# Mutating a helical minibinder against a GSKIP domain protein

The target was a GSKIP domain-containing protein from bdelloid rotifers, and the sequence used may be just one domain of it.

Target sequence: MNERSGEQGDFLAEAQLAINDVGDGIVAEKNLSKRLNNPDDMSTGYINIKSNSNKEYCIELSLKGYRIVGYHFDDNNQPSNIYYESLQALLTNESKSYVNSFAESLQQKLFATKHQLEQDQDNDDDDDDDKDHNSNSDKQNKE

The site ran along a mostly helical stretch of the target from Glu85 to Gln121. It had a hydrophobic stripe formed by Phe102, Leu106, Leu110 and Leu117, with acidic Asp21 and Glu85 at one end. The starting binder had 75 residues and met the site mainly through helices 1 and 3.

Starting binder: MSGKKQERLIKKVLEQADKVEKFSKSPGYDKKEMIKLLKKLKKLLKELEKVANEELRKSLKRFRKFVDKLIKMLQ

A model of the two together, with the target as the first chain:
């Protein structure tokens, strides 16, 4: 679902959309705070994030943006004065574990690609097969 | 603002990397198309480097060099 940032006053819905954009494998847990959110007051939304290092954050979304308000789920007793434009901007600046998890995910995908390419090169070096599997992969690599 | 641009680029980088991986597993994939997908990933990594903090930027530079190596393997 596309964001509704132009519709002021439904920050609870916007908070849910932001949570949906954080990949499950990038953080250990993500949810809307049932304790802090008031469905009759859409001027704020509260998000709980647990990083893969098990550090917890409670994050407030309002017209001013995203900020940490606590370091446990459902905790708004330590509000920060630092606001971010997005949940991911907050996490990349405040959670080293989030940055590491992003890097690990990207590395996994690139290593899987590399292994696939290495298998294709190994197959091209075996010329005993009557079936022509690929033309010379060195020629295709140069295209 | 830079925060929303960074968020969008992080998402695009992961999506493009996933697309590259999935395409590499397709039987008889077109190496020209694979190079095109890798070059797009490299461009997205460069864009994200411009808005990332120092720690993330160091990782992105390493990944960009890795992508160059993958392109070289296909050439």
């Amino acid at each position: 679902m596309n964001e509704r940032s132009g519709e002021q006053g439904d920050f609870l819905a916007e908070a849910q959309l932001a949570i949906n954009d954080v990949g499950d494998g990038i953080v250990a847990e993500k949810n809307l705070s049932k304790r802090l959110n008031n469905p009759d007051d859409m001027s704020t939304g509260y998000i709980n994030i647990k990083s893969n290092s098990n550090k917890e954050y409670c994050i407030e979304l309002s017209l001013k943006g995203y900020r940490i308000v606590g370091y446990h789920f459902d905790d708004n007793n330590q509000p920060s004065n630092i606001y971010y434009e997005s949940l991911q901007a907050l996490l990349t600046n405040e959670s080293k574990s989030y940055v590491n998890s992003f890097a690990e995910s990207l590395q996994q995908k690139l290593f899987a690609t590399k292994h696939q390419l290495e298998q294709d090169q190994d197959n091209d070096d075996d010329d005993d097969d009557d079936k022509d599997h690929n033309s010379n992969s060195d020629k295709q690599n140069k295209e | 603002m830079s925060g929303k641009k960074q968020e969008r680029l992080i998402k695009k980088v992961l999506e493009q990397a996933d697309k590259v991986e999935k395409f590499s597993k397709s039987p008889g994939y077109d190496k020209k198309e694979m190079i095109k997908l890798l070059k797009k990933l490299k461009k997205l990594l460069k864009e994200l480097e411009k808005v990332a903090n120092e720690e993330l930027r160091k990782s992105l530079k390493r990944f960009r060099k890795f992508v160059d190596k993958l392109i070289k393997m296909l050439q």

All structures and binding outcomes here were computed, not measured. Each mutant was made from the running best, and mutations always refer to binder residues.

## Leu45Ala/Leu48Tyr/Leu56Met

In helix 2, Leu45 and Leu48 only grazed target Leu106 and Phe102, respectively, while Leu56 in helix 3 rested on target Val99 and Phe102. In the triple mutant, predicted binding was about as strong as in the starting design, which remained the running best. Tyr48 settled against target Phe102 and Met56 added target Thr92, but contacts were lost elsewhere, so the effects may have cancelled.

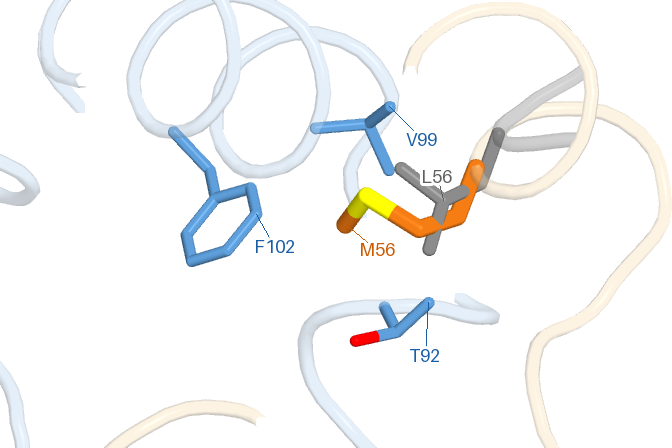
Leu56Met is shown with the old side chain gray, the new one orange, and target Thr92, Val99 and Phe102 blue. Only one of the repeated predictions is pictured each time, with dashes for its possible hydrogen bonds; the text counts only contacts that most of the models share.

## Phe63Ser

Phe63 in helix 3 lay across target Ala103, Leu106, Gln107 and Leu110. Computationally, the binder carrying Phe63Ser bound more favorably than the running best and replaced it. Serine kept only the Leu106 contact, but binder Asn53 gained a hydrogen bond to target Asn93, and binder Leu60 reached target Phe102. The bulky ring may have kept the neighboring interface from seating well.

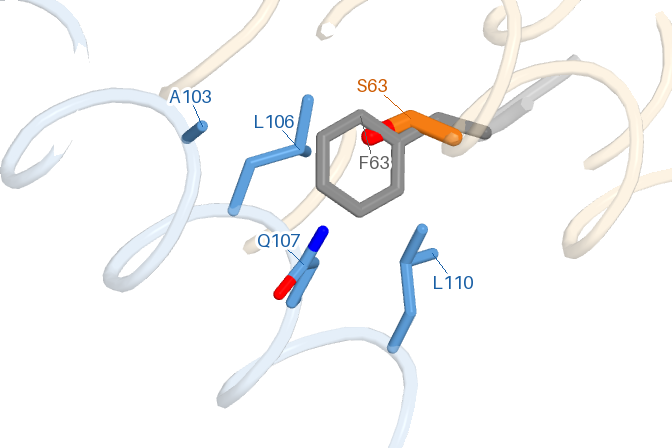
Phe63Ser is shown with target Ala103, Leu106, Gln107 and Leu110.

## Lys5Arg

Lys5 in helix 1 had no lasting contact with the target. Lys5Arg did essentially nothing to predicted binding and was dropped. Arginine kept the same charge and found no partner either.

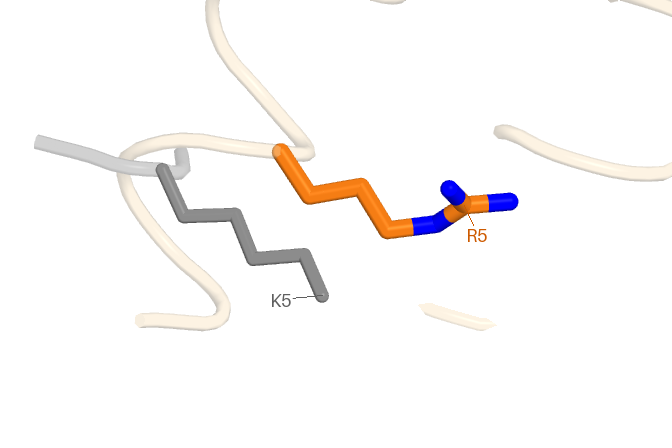
Lys5Arg is shown with no target residue near enough to draw.

## Lys25Gln

Lys25 in helix 1 leaned on target Gln116. With Lys25Gln, the binder was predicted to rank alongside the running best, so lysine stayed. Glutamine made the same contact, suggesting that it did not depend on charge.

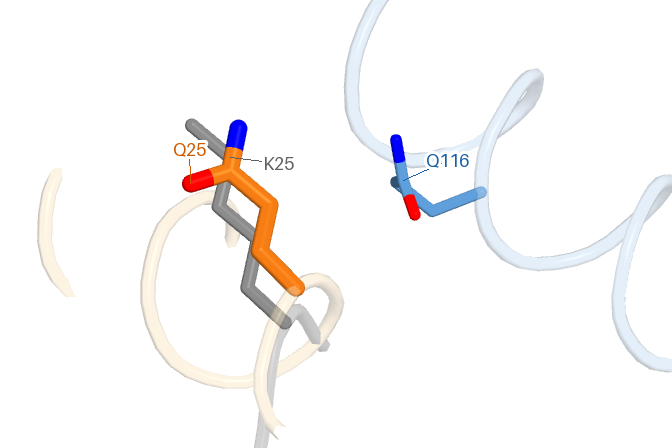
Lys25Gln is shown beside target Gln116.

## Asp18Glu

Asp18 in helix 1 formed a salt bridge with target Lys109. In the Asp18Glu mutant, modelled binding was about as strong as in the running best, and aspartate was retained. The longer glutamate still touched Lys109 but lost the bridge, so that ion pair probably contributed little.

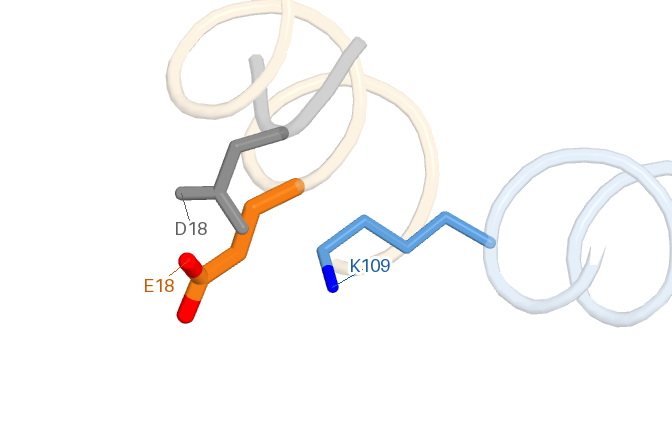
Asp18Glu is shown beside target Lys109.

## Met1Glu/Lys4Arg/Leu70Pro

In the N-terminal loop, the Met1 backbone hydrogen-bonded to target Glu85, which Lys4 brushed. Leu70 in helix 3 sat among target Thr113, Lys114 and Leu117. Computationally, this mutant bound far less favorably than the running best and was discarded.

Pro70 kept only Leu117, and binder Phe66 and Met73 both lost target Lys114. Glu1 kept the backbone bond but put a like charge near Glu85, while Arg4 made only glancing contacts. Proline lacks the amide hydrogen a helix needs, making it the likeliest cause, although it was not tested alone.

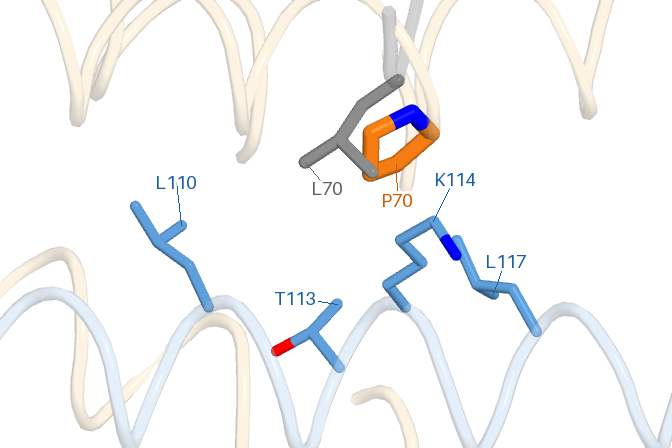
Leu70Pro is shown with target Leu110, Thr113, Lys114 and Leu117.

## Phe66Leu/Leu74Phe

In helix 3, Phe66 covered target Leu110, Phe111 and Lys114, and Leu74 touched target Leu117. The pair of mutations reduced predicted binding and was not kept. Phe74 still met Leu117, but both Leu66 and binder Met73 lost Lys114. The smaller side chain at 66 may have left this patch underfilled, though the extra bulk at 74 could also have been responsible.

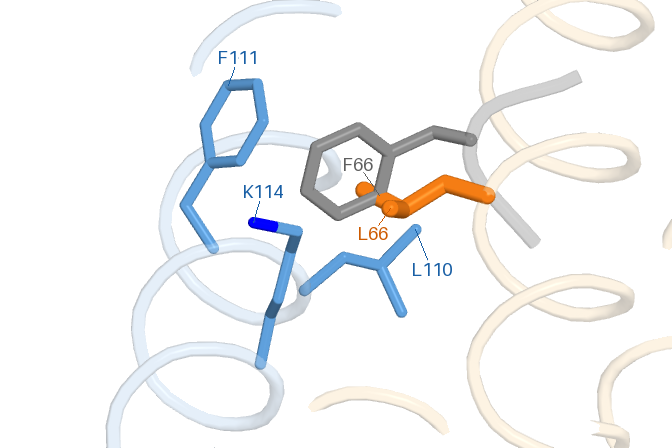
Phe66Leu is shown with target Leu110, Phe111 and Lys114.

## Lys4Thr/Glu7Arg/Glu55Leu

Lys4 skimmed target Glu85, Glu7 in helix 1 touched target Gln88 close to the like charge of Asp21, and Glu55 in helix 3 lay against target Lys96. With these mutations, the binder was predicted to rank above the running best, and all three were carried forward.

Arg7 formed a salt bridge with Asp21 and added target Ser86, Leu55 added target Val99, and Thr4 stayed peripheral. Turning repulsion into attraction and extending the hydrophobic contact were both plausible reasons, which this mutant could not separate.

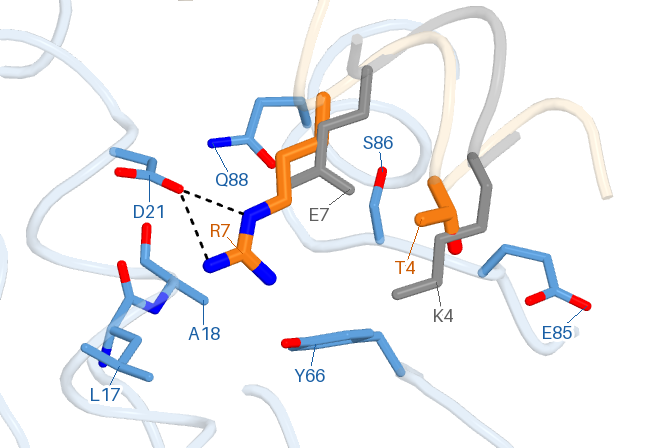
Glu7Arg and Lys4Thr are shown with target residues including Asp21, Glu85, Ser86 and Gln88.

## Leu70Tyr

Leu70 still nestled against target Thr113, Lys114 and Leu117. In the Leu70Tyr mutant, predicted binding was weaker than in the running best, so leucine stayed. Tyrosine hydrogen-bonded to the backbone of target Leu110 but left Thr113. Binder Phe66 also lost target Leu110 and Lys114, and binder Met73 lost target Leu117, suggesting that the ring displaced its neighbors.

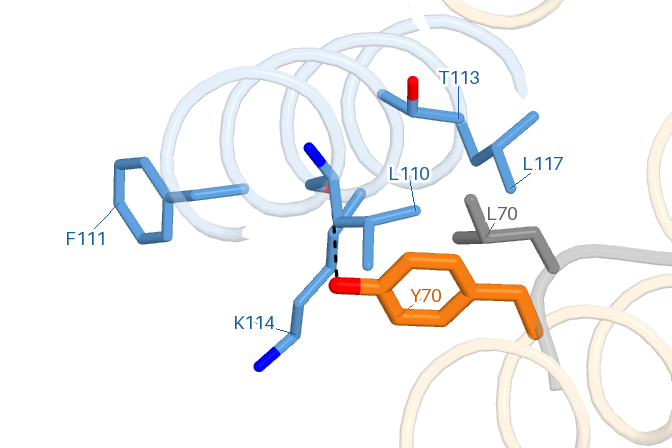
Leu70Tyr is shown with target Leu110, Phe111, Thr113, Lys114 and Leu117.

## Arg7Val

Arg7 paired with target Asp21 and lay along Ser86 and Gln88. Computationally, the binder carrying Arg7Val bound much less favorably than the running best and was rejected. Valine retained only Gln88, and binder Gly3 lost a backbone hydrogen bond to Ser86. A short, neutral side chain apparently could not replace the reach and charge of arginine.

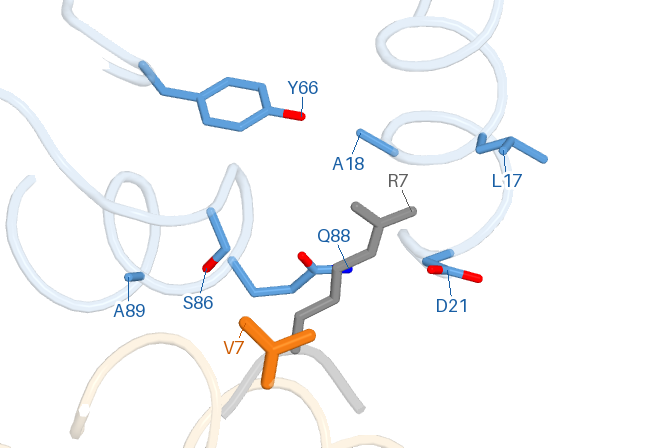
Arg7Val is shown with target residues including Asp21, Ser86 and Gln88.

## Asn53Glu

Asn53, in the loop before helix 3, hydrogen-bonded to target Asn93 and the backbone of Thr92. Asn53Glu weakened modelled binding and was dropped. Glutamate touched Asn93 but made neither bond, probably because a carboxylate cannot donate hydrogen bonds as an amide can.

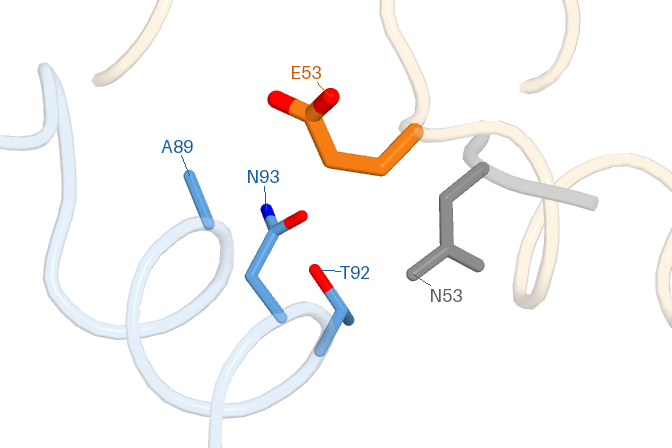
Asn53Glu is shown with target Ala89, Thr92 and Asn93.

## Ser63Phe

Ser63 touched only target Leu106. With the original phenylalanine restored, the binder was predicted to rank below the running best, so serine stayed. The ring regained target Ala103, Gln107 and Leu110, while binder Asn53 lost its bond to target Asn93. This mirrored Phe63Ser and supported the idea that bulk here compromised the fit elsewhere.

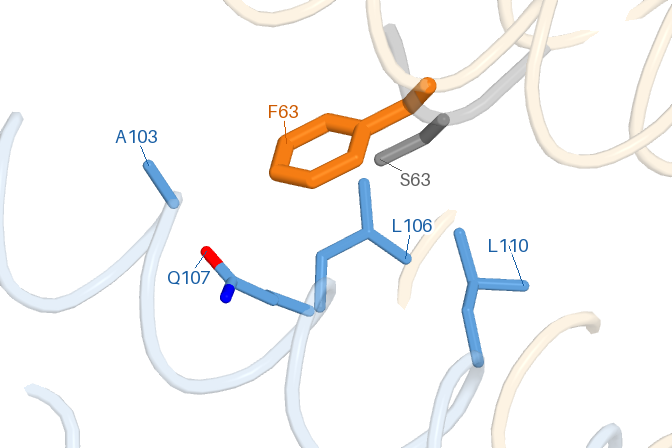
Ser63Phe is shown with target Ala103, Leu106, Gln107 and Leu110.

## Arg62Met

Arg62 in helix 3 had no consistent target partner. In the Arg62Met mutant, expected binding roughly matched the running best, and the mutation was not adopted. Methionine only brushed target Gln107, probably too lightly to matter.

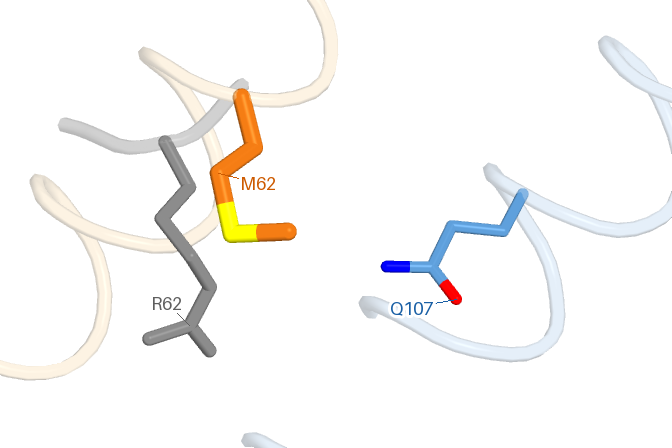
Arg62Met is shown near target Gln107.

## Met1Ser

In the running best, Met1 made only slight contact with target Glu85. Computationally, the binder carrying Met1Ser bound more favorably and became the running best. Ser1 hydrogen-bonded to Glu85, and binder Leu48 came against target Phe102. A small polar residue plausibly suited this acidic edge better than a long hydrophobic one.

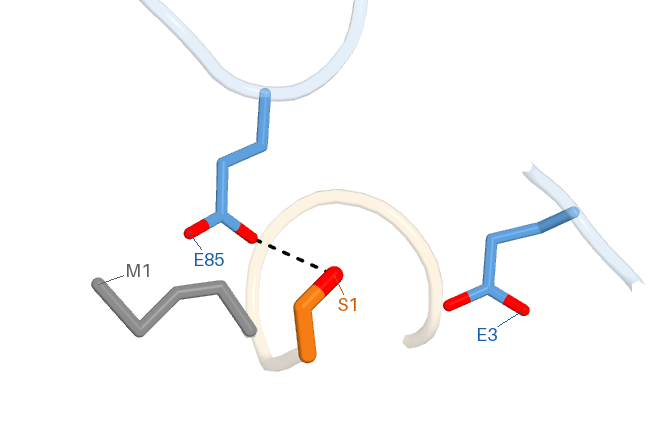
Met1Ser is shown with target Glu3 and Glu85.

## Pro27Lys

Pro27, in the loop after helix 1, did not engage the target. Pro27Lys left predicted binding essentially unchanged and was not kept. Lysine also stayed clear of the target, and binder Leu60 lost target Phe102 at no apparent cost.

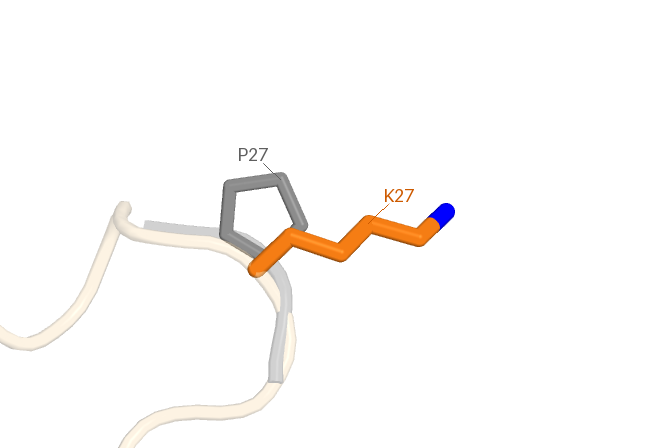
Pro27Lys is shown with no target residue near enough to draw.

## Ser2Val/Ile10Met

Ser2 in the N-terminal loop grazed target Glu85, and Ile10 in helix 1 contacted target Gln88 and Phe102. With Ser2Val/Ile10Met, the binder was predicted to rank above the running best, and both mutations were kept.

Met10 held those contacts and added target Tyr98, while Val2 remained marginal. Binder Leu14 also reached target Leu106, and binder Ser63 hydrogen-bonded to target Gln107. Flexible methionine may have fitted the aromatic patch better, but neither mutation was tested alone.

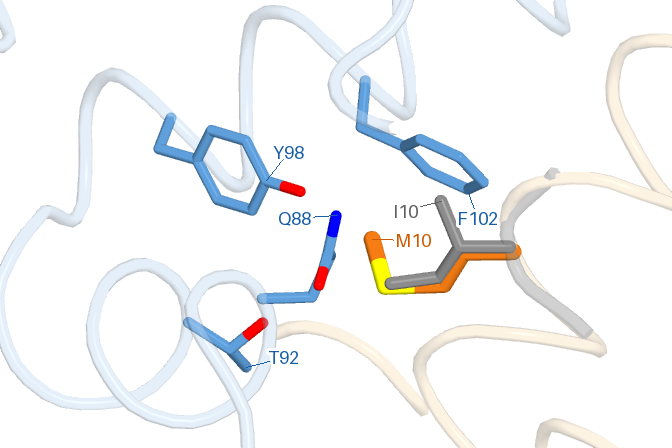
Ile10Met is shown with target Gln88, Thr92, Tyr98 and Phe102.

## The final design

The best design overall carried Met1Ser/Ser2Val/Lys4Thr/Glu7Arg/Ile10Met/Glu55Leu/Phe63Ser. It was predicted to bind far better than the start, and its interface was modelled with confidence.

Final binder: SVGTKQRRLMKKVLEQADKVEKFSKSPGYDKKEMIKLLKKLKKLLKELEKVANELLRKSLKRSRKFVDKLIKMLQ

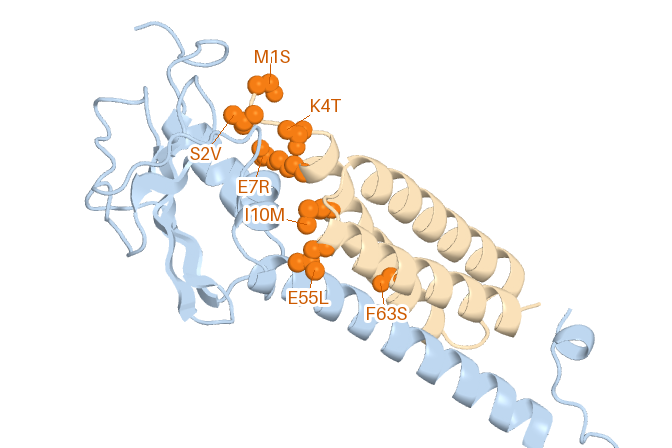
The final complex is shown with the target pale blue, the binder pale orange, and side chains that differ from the start as orange spheres.

## What this target wanted from a binder

The predictions favored a hydrophobic face along the target's stripe. Binder Met10, Val13, Leu14, Leu48 and Leu56 gathered around target Phe102, while binder Phe66, Val67, Leu70, Met73 and Leu74 covered the stretch from target Leu110 to Leu117. Position 63 was the exception, where a small serine beat phenylalanine despite touching less of the target.

Among polar contacts, they favored a long, positive side chain at binder position 7, where arginine ended up bridging target Glu14 and Asp21. They also favored an amide at 53 for target Thr92 and Asn93, and a small hydrogen-bonding residue at 1 for target Glu85. The mutations tried at binder positions 5, 18, 25, 27 and 62 made little predicted difference.

The predictions argued against valine at 7, glutamate at 53, and aromatic bulk at 63 or 70. Proline at 70 and the Phe66Leu/Leu74Phe pair also looked worth avoiding, though that evidence came only from combined mutations.